Interviewer: How does a binder grip a surface where exposed methionine, leucine and proline sit among lysines and arginines? It must cover the greasy patches while accommodating the charges. The target is a Rieske domain-containing protein from the Terrabacteria group.

Target sequence: MIEILAFPAALLAIGAGDAPFRPGLPLDELPPGALRRVTFGDQDVLLAHTSRGLAAVDDRCPHMAAPLSIGELDGCVVACPLHSGRFDLATGEPVQMPTTGGLWPDGRYEPVWTPPGREDKPDPPGKKTEARRLTRVRRFRYYPVRVTDGVVEVAVPG

Starting minibinder, 77 residues: QPPDDLIGYLFFAFKLGLAFLTIERNDDEPVLYQFDLKKKSPKEIEKEAKKILKEKAKKYPGVKVYFVIYYLYNLNQ

Predicted complex (target, then binder):
Amino acid sequence: MIEILAFPAALLAIGAGDAPFRPGLPLDELPPGALRRVTFGDQDVLLAHTSRGLAAVDDRCPHMAAPLSIGELDGCVVACPLHSGRFDLATGEPVQMPTTGGLWPDGRYEPVWTPPGREDKPDPPGKKTEARRLTRVRRFRYYPVRVTDGVVEVAVPG
Amino acid sequence: QPPDDLIGYLFFAFKLGLAFLTIERNDDEPVLYQFDLKKKSPKEIEKEAKKILKEKAKKYPGVKVYFVIYYLYNLNQ
């Protein structure tokens, strides 16, 4: 019996609730802790086997387009490989903002920060800082996922 | 009223051989573009990204436009 990670209903991807389920990949190719990209037309979907079940979201960092599928999964938390952002698949929200900063989903501002063991980056006043204060890190958009005959299927709009 | 600003982020991910342009406005879904660094130099990609952003800006006369570039030579930067 494979569990499906529950997600907030408000984060359902537009049109996914009425979309047909499409085959993604065999369950054997998505072991616990795995992240895999599956593409449906021009839609790149991340499949994650979290500690609380299967999840499907857009395979892009909520801040920028970087693929999450080449990152890491820790429980329900996916880590973006480029900017050190960490995002909780159970809530759809960041738990660690990207190093580039920006606005949390609730509007709090996060400045530029540097991961431990790295040299601090300059953050002078200017257009980058202005843009950062206007850029909201988004929450995930979720796709319904199920397992049929050992295949992970995803409801993706056409 | 939400801000109307148009924000272009151009992100060079050299370890991946890719660059990404996101164009954001308000709470609208970002418009995403991807570039192959094996086919186009960073200079060519930047020029193309600026052109795309300028064309999008024509749809929203009078809005502020931001263009920000990140150069990532390693992962987790």

Designer: The structures are models, and every effect on binding is computed from them, not measured. Each variant is compared with the reference, the best design so far. Swaps are always in the binder.

Interviewer: What do L32V and L72I do? L32 rests on target A65, and L72 on target L82 and H83.

Designer: Predicted affinity is about the same, so the reference stays. Both keep their partners, suggesting some tolerance of shape.

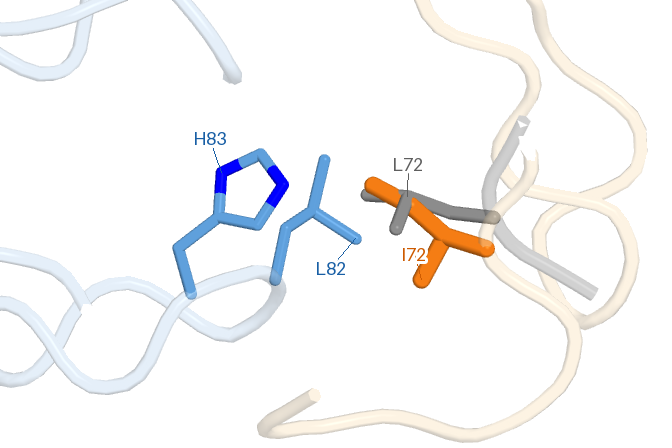
L72I beside target L82 and H83, with the old side chain gray, the new one orange and target residues blue. Each close-up shows one of several predicted models, with close polar atoms joined by dashes; the text counts only contacts that most of the models share.

Interviewer: And Y66N, Y70I and L72F? Y66 covers target K127, E130, A131 and L134; Y70 meets target T100 and hydrogen-bonds to R132; L72 touches target L82 and H83.

Designer: This variant comes out behind in the prediction. It has no reliable placement, so contacts cannot explain why.

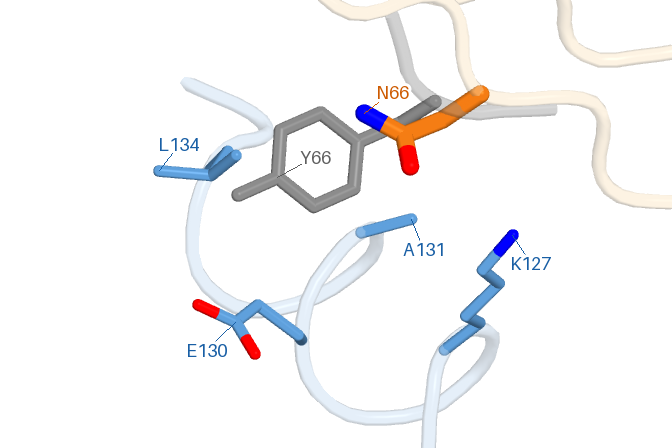
Y66N with target K127, E130, A131 and L134.

Interviewer: What about E24I with Y66I? E24 forms a salt bridge with target R138, and Y66 lies along the target helix.

Designer: Computed binding goes up, and both swaps enter the reference. I24 grazes target T135, I66 contacts target E130, and binder T22 and P30 gain hydrogen bonds, though Y70 loses one. The binder may settle differently, but neither swap can be credited alone.

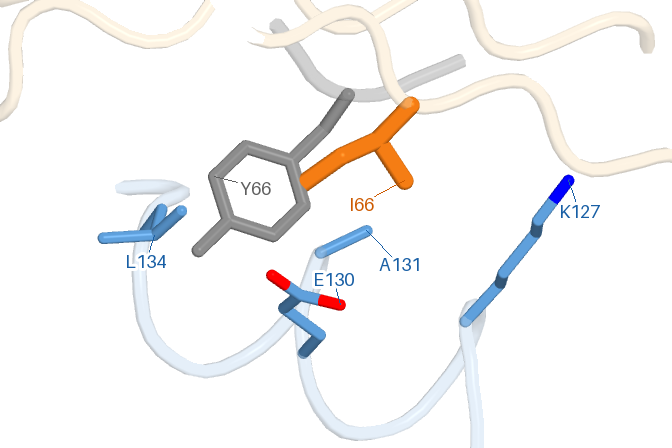
Y66I with target K127, E130, A131 and L134.

Interviewer: D5Y, I69V and N74E? D5 touches target L134 near negatively charged E130, I69's backbone bonds to target K128, and N74 has no steady partner.

Designer: The prediction hardly moves, and none is kept. Y5 adds a hydrogen bond to target L134's backbone, V69 retains its backbone bond, and E74 stays free.

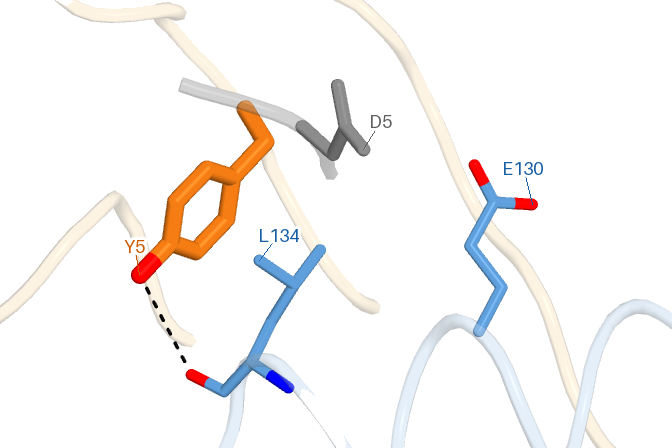
D5Y near target E130 and L134.

Interviewer: How about P30D and I66E? P30 lies against target R138 and bonds through its backbone to R60; I66 touches target E130.

Designer: Predicted affinity is far lower, with no dependable pose. Repulsion from target E130 or a loosened binder loop could be responsible.

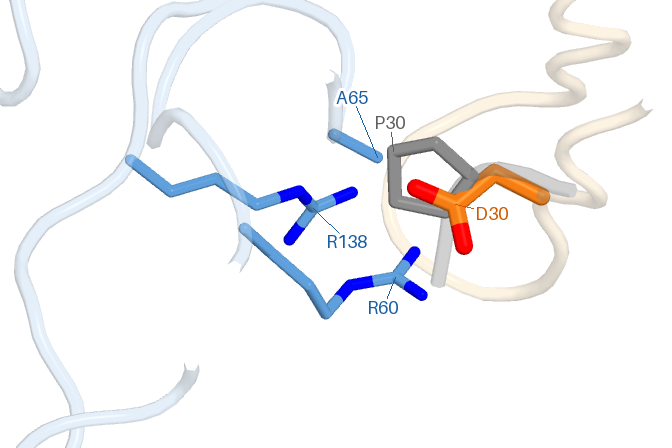
P30D overlaid on the earlier pose, with target R60, A65 and R138.

Interviewer: And L32V, against target A65, with N74D at an unpartnered position?

Designer: Computed binding is essentially level, so the reference stands. V32 still reaches target A65 and D74 finds no partner, again suggesting tolerance.

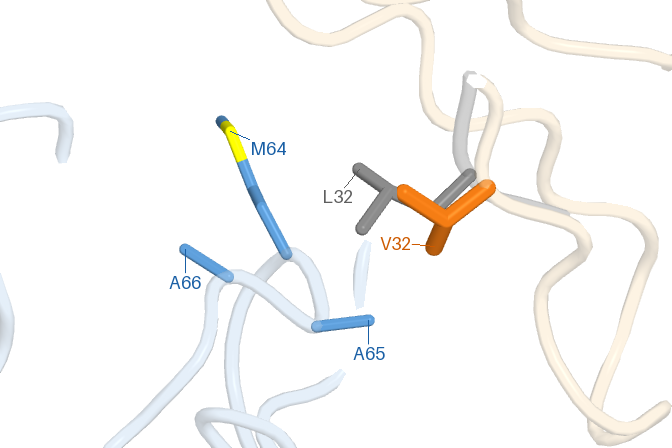
L32V beside target M64, A65 and A66.

Interviewer: What of I24M, P30E and N74W? I24 grazes target T135, P30 meets target R60 and R138, and N74 is free.

Designer: Together they are expected to hurt. M24 contacts target T135, E30 pairs with R138 and W74 brushes R118, but binder D28 loses its backbone bond and E29 both salt bridges. Proline may organize this loop.

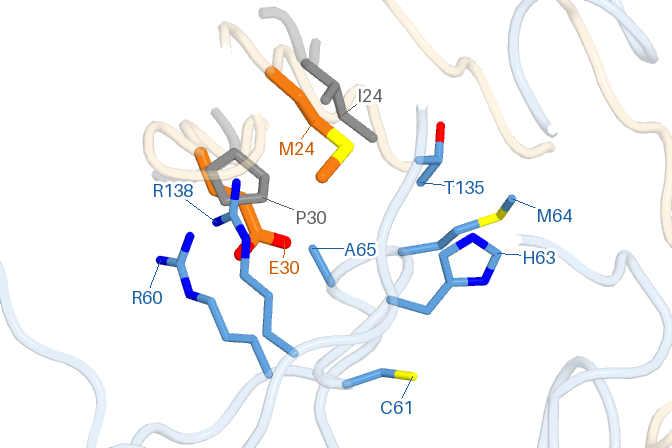
P30E and I24M with target R60, M64, T135 and R138.

Interviewer: E29D and Y70K? E29 pairs with target R60 and R141; Y70 leans on target T100 and K128.

Designer: Computed binding drops sharply. D29 keeps only target R141, K70 scarcely reaches its partners, and binder I69 loses its backbone bond. Lysine probably sits poorly beside target K128.

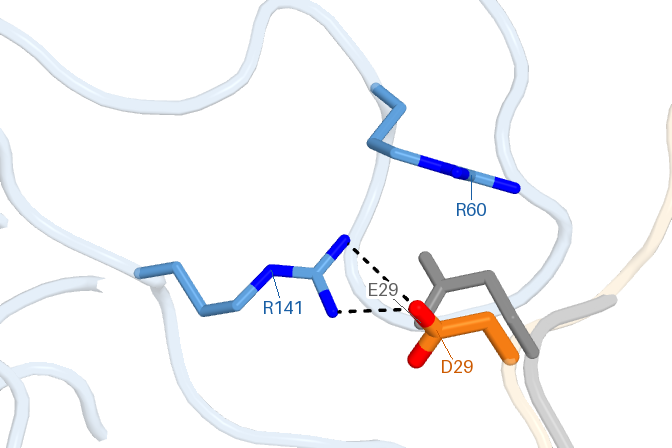
E29D with target R60 and R141.

Interviewer: Suppose Y70K comes with I7H and L32I. Y70 has those same partners, I7 covers target A131 and L134, and L32 meets target A65.

Designer: That falls far behind in the prediction, without a trustworthy pose. Lost nonpolar packing at binder positions 7 and 70 is a plausible cause.

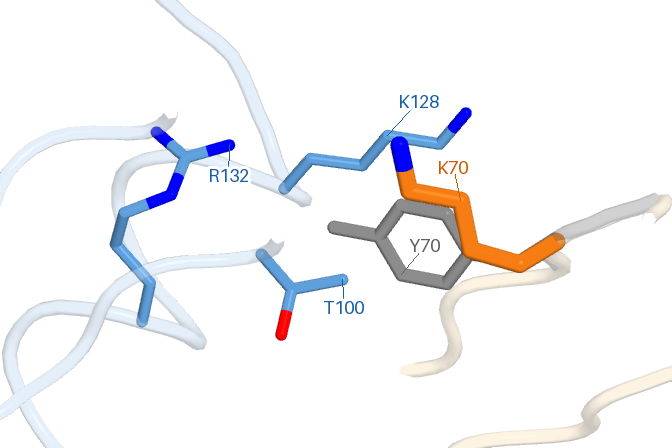
Y70K overlaid on the earlier pose, with target T100, K128 and R132.

Interviewer: And I7K, F11Y and E29N? I7 covers target A131 and L134, F11 touches target H83, and E29 bridges target R60 and R141.

Designer: They are predicted to weaken binding. K7 contacts target L134 and T135, and Y11 contacts target M64, L82 and H83, but N29 makes no salt bridges. Losing that charge may outweigh the added packing.

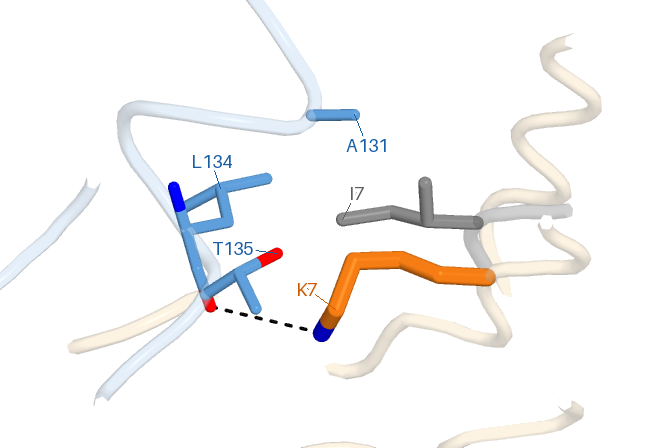
I7K beside target A131, L134 and T135.

Interviewer: What about E29A and V68S? E29 holds those two arginines, while V68 rests on target K127 and K128.

Designer: Predicted affinity is much lower. No convincing pose emerges, but removing both an acid and a nonpolar contact plausibly costs two footholds.

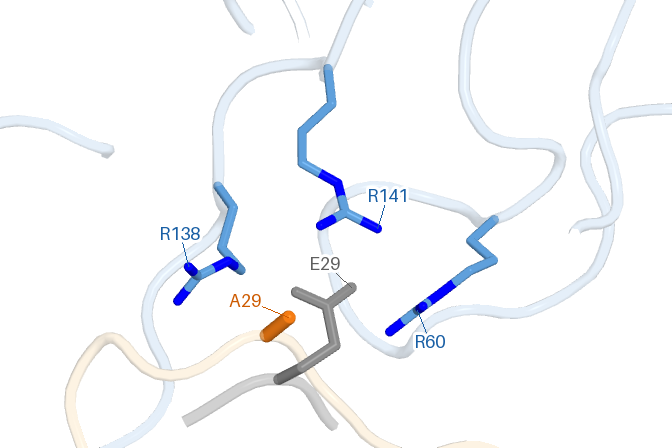
E29A with target R60, R138 and R141.

Interviewer: Y70N and N76T? Y70 lies on target T100 and K128; N76 skims target P81, L82, S84 and R118.

Designer: Computed binding goes down. N70 hydrogen-bonds to target K128 and T76 remains peripheral. A small polar group apparently cannot replace the ring's packing.

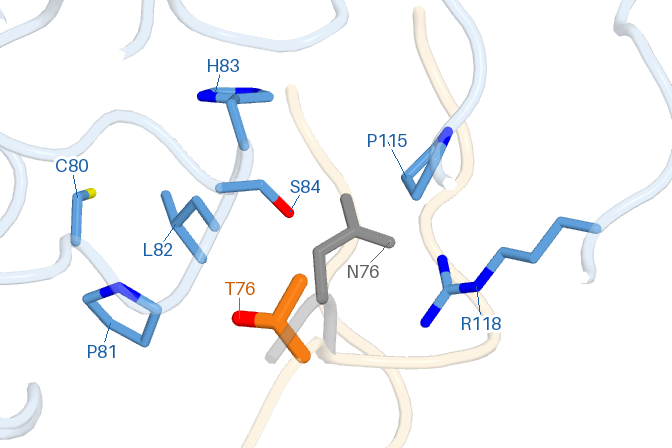
N76T near target P81, L82, S84 and R118.

Interviewer: How do D5F, E29D and N76F fare? D5 touches target L134 near E130, E29 bridges target R60 and R141, and N76 skims the target's P81 loop.

Designer: They come out ahead in the prediction and join the reference. F5 covers target L134, D29 pairs with target R138 and R141, and F76 contacts target E72, A79 and P81. Less repulsion and more packing may contribute, though no swap is isolated.

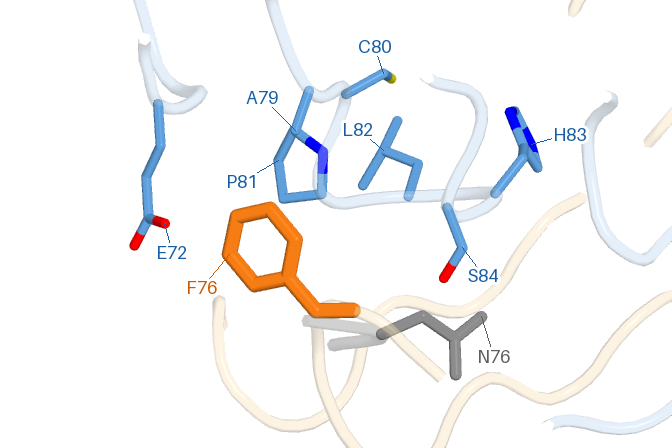
N76F with target E72, A79 and P81.

Interviewer: And P3M with K64Y? P3 has no steady partner, and K64 pairs with target E130.

Designer: The pair is expected to hurt badly. Placement is uncertain, so blaming the missing salt bridge is only an inference.

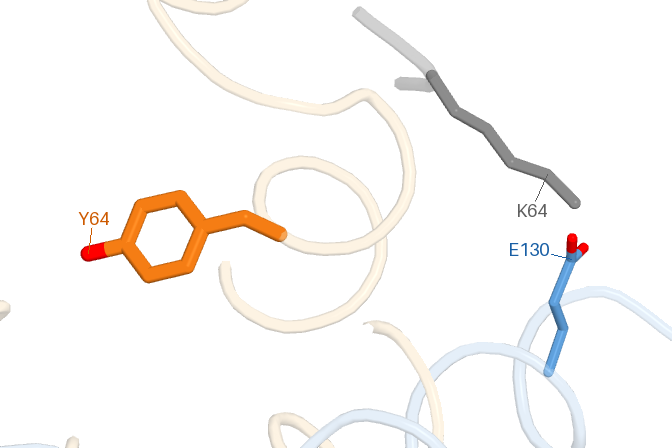
K64Y overlaid on the earlier pose, with target E130.

Interviewer: P30I, L75W and F76E? P30's backbone bonds to target R60, L75 touches target P81, and F76 covers target E72, A79 and P81.

Designer: Predicted affinity is lower. I30 keeps the bond, but W75 disengages and E76 only brushes target P81 and R118. Binder D28 and D29 also lose interactions, again suggesting that proline shapes their loop.

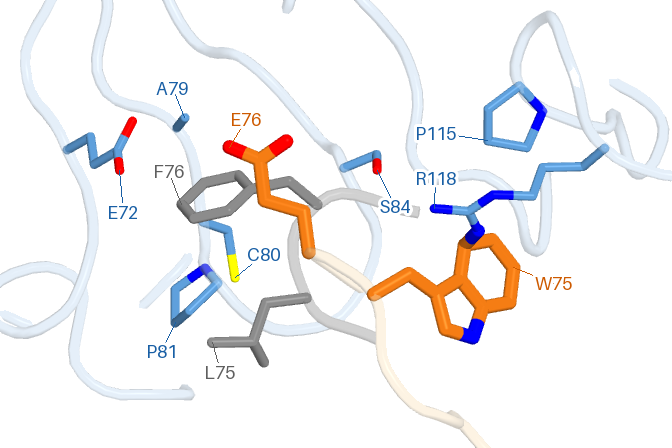
F76E and L75W near target E72, A79, P81 and R118.

Interviewer: What about F20V, I24L and L32R? F20 touches target L82, I24 grazes target M64 and T135, and L32 meets target A65.

Designer: This variant is predicted to weaken binding. L24 contacts target T135, and R32 pairs with target D44 but approaches positive R37. V20 hardly reaches target P67, so lost bulk may matter alongside repulsion.

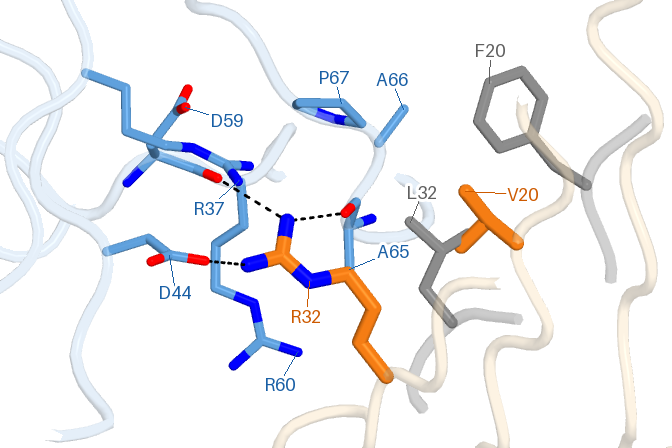
L32R and F20V with target R37, D44, A65 and P67.

Interviewer: And F20I with N26Q? F20 sits on target L82; N26 brushes target R138.

Designer: Computed binding falls. Q26 gains a backbone bond to target R138, but I20 only skims target A66, P67 and L82. Like valine, isoleucine probably lacks the ring's reach.

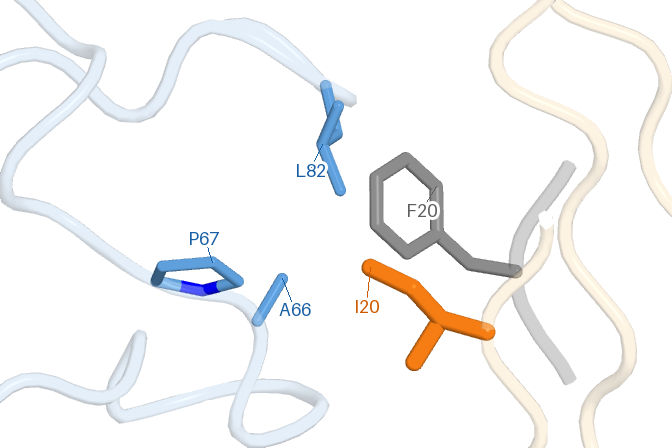
F20I beside target A66, P67 and L82.

Interviewer: F11N and F76N? F11 lies against target M64 and H83, and F76 against target E72, A79 and P81.

Designer: Predicted affinity is higher, making this the reference. N11 touches target L82 and hydrogen-bonds to H83, while N76's backbone bonds to target S84. Well-placed polar contacts may repay the loss of two rings, though the swaps cannot be separated.

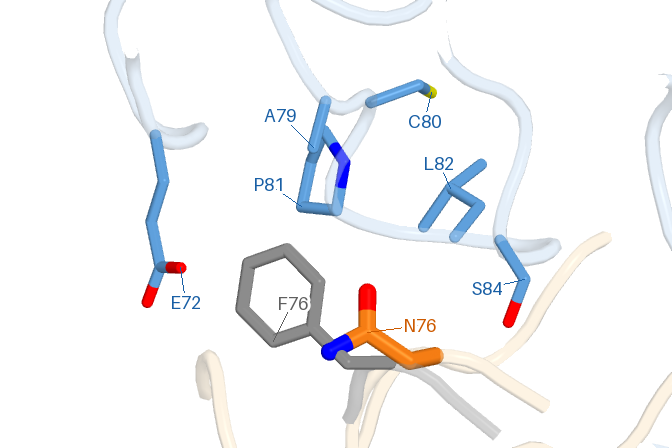
F76N with target E72, A79, P81 and S84.

Interviewer: What about Y9L and L32T? Y9 contacts target M64 and hydrogen-bonds to T135 and the backbone of A131; L32 touches target A65.

Designer: They come out far behind in the prediction. T32 keeps its contact, but L9 retains only target M64. Losing tyrosine's reach and hydroxyl is the likely cause.

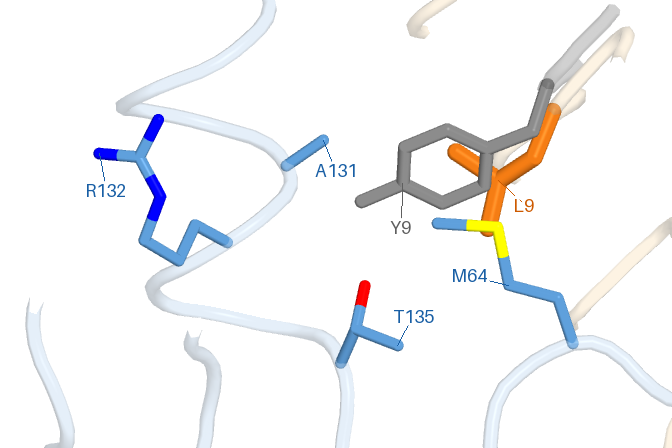
Y9L with target M64, A131, R132 and T135.

Interviewer: Which design is best overall?

Designer: The one carrying D5F, F11N, E24I, E29D and Y66I, with position 76 back to asparagine. Its predicted binding is far stronger than the starting design's, and its interface is modelled confidently.

Final sequence: QPPDFLIGYLNFAFKLGLAFLTIIRNDDDPVLYQFDLKKKSPKEIEKEAKKILKEKAKKYPGVKVIFVIYYLYNLNQ

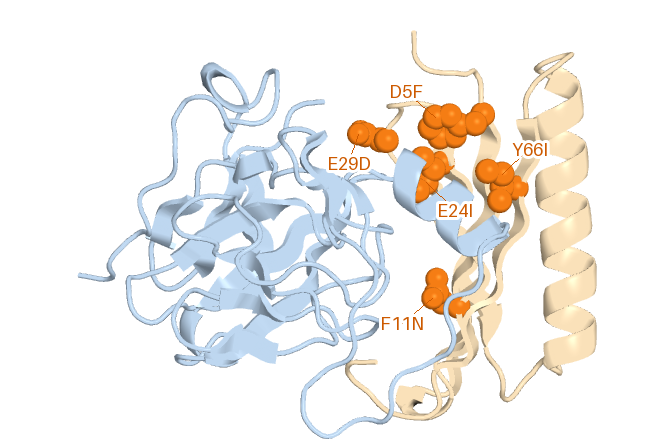
The final complex, with the target pale blue, the binder pale orange and side chains that differ from the start as orange spheres.

Interviewer: So what does this target want from a binder?

Designer: The predictions favor nonpolar cover for the target helix from K127 to L134, supplied by binder F5, I7, I66, V68 and Y70, with K64 opposite target E130. Around target M64, L82 and H83, they favor binder F20 for bulk, Y9 and N11 for combined packing and hydrogen bonds, and an aliphatic residue at 72. Leucine or valine suits binder position 32. Facing the target's arginines, they favor an acid at binder position 29 followed by proline.

Since swaps come in groups, individual preferences remain inferences. Still, the predictions argue against shrinking binder positions 9, 20 or 70, neutralizing 29 or 64, making 7 or 68 polar, and placing like charges beside target E130 or K128.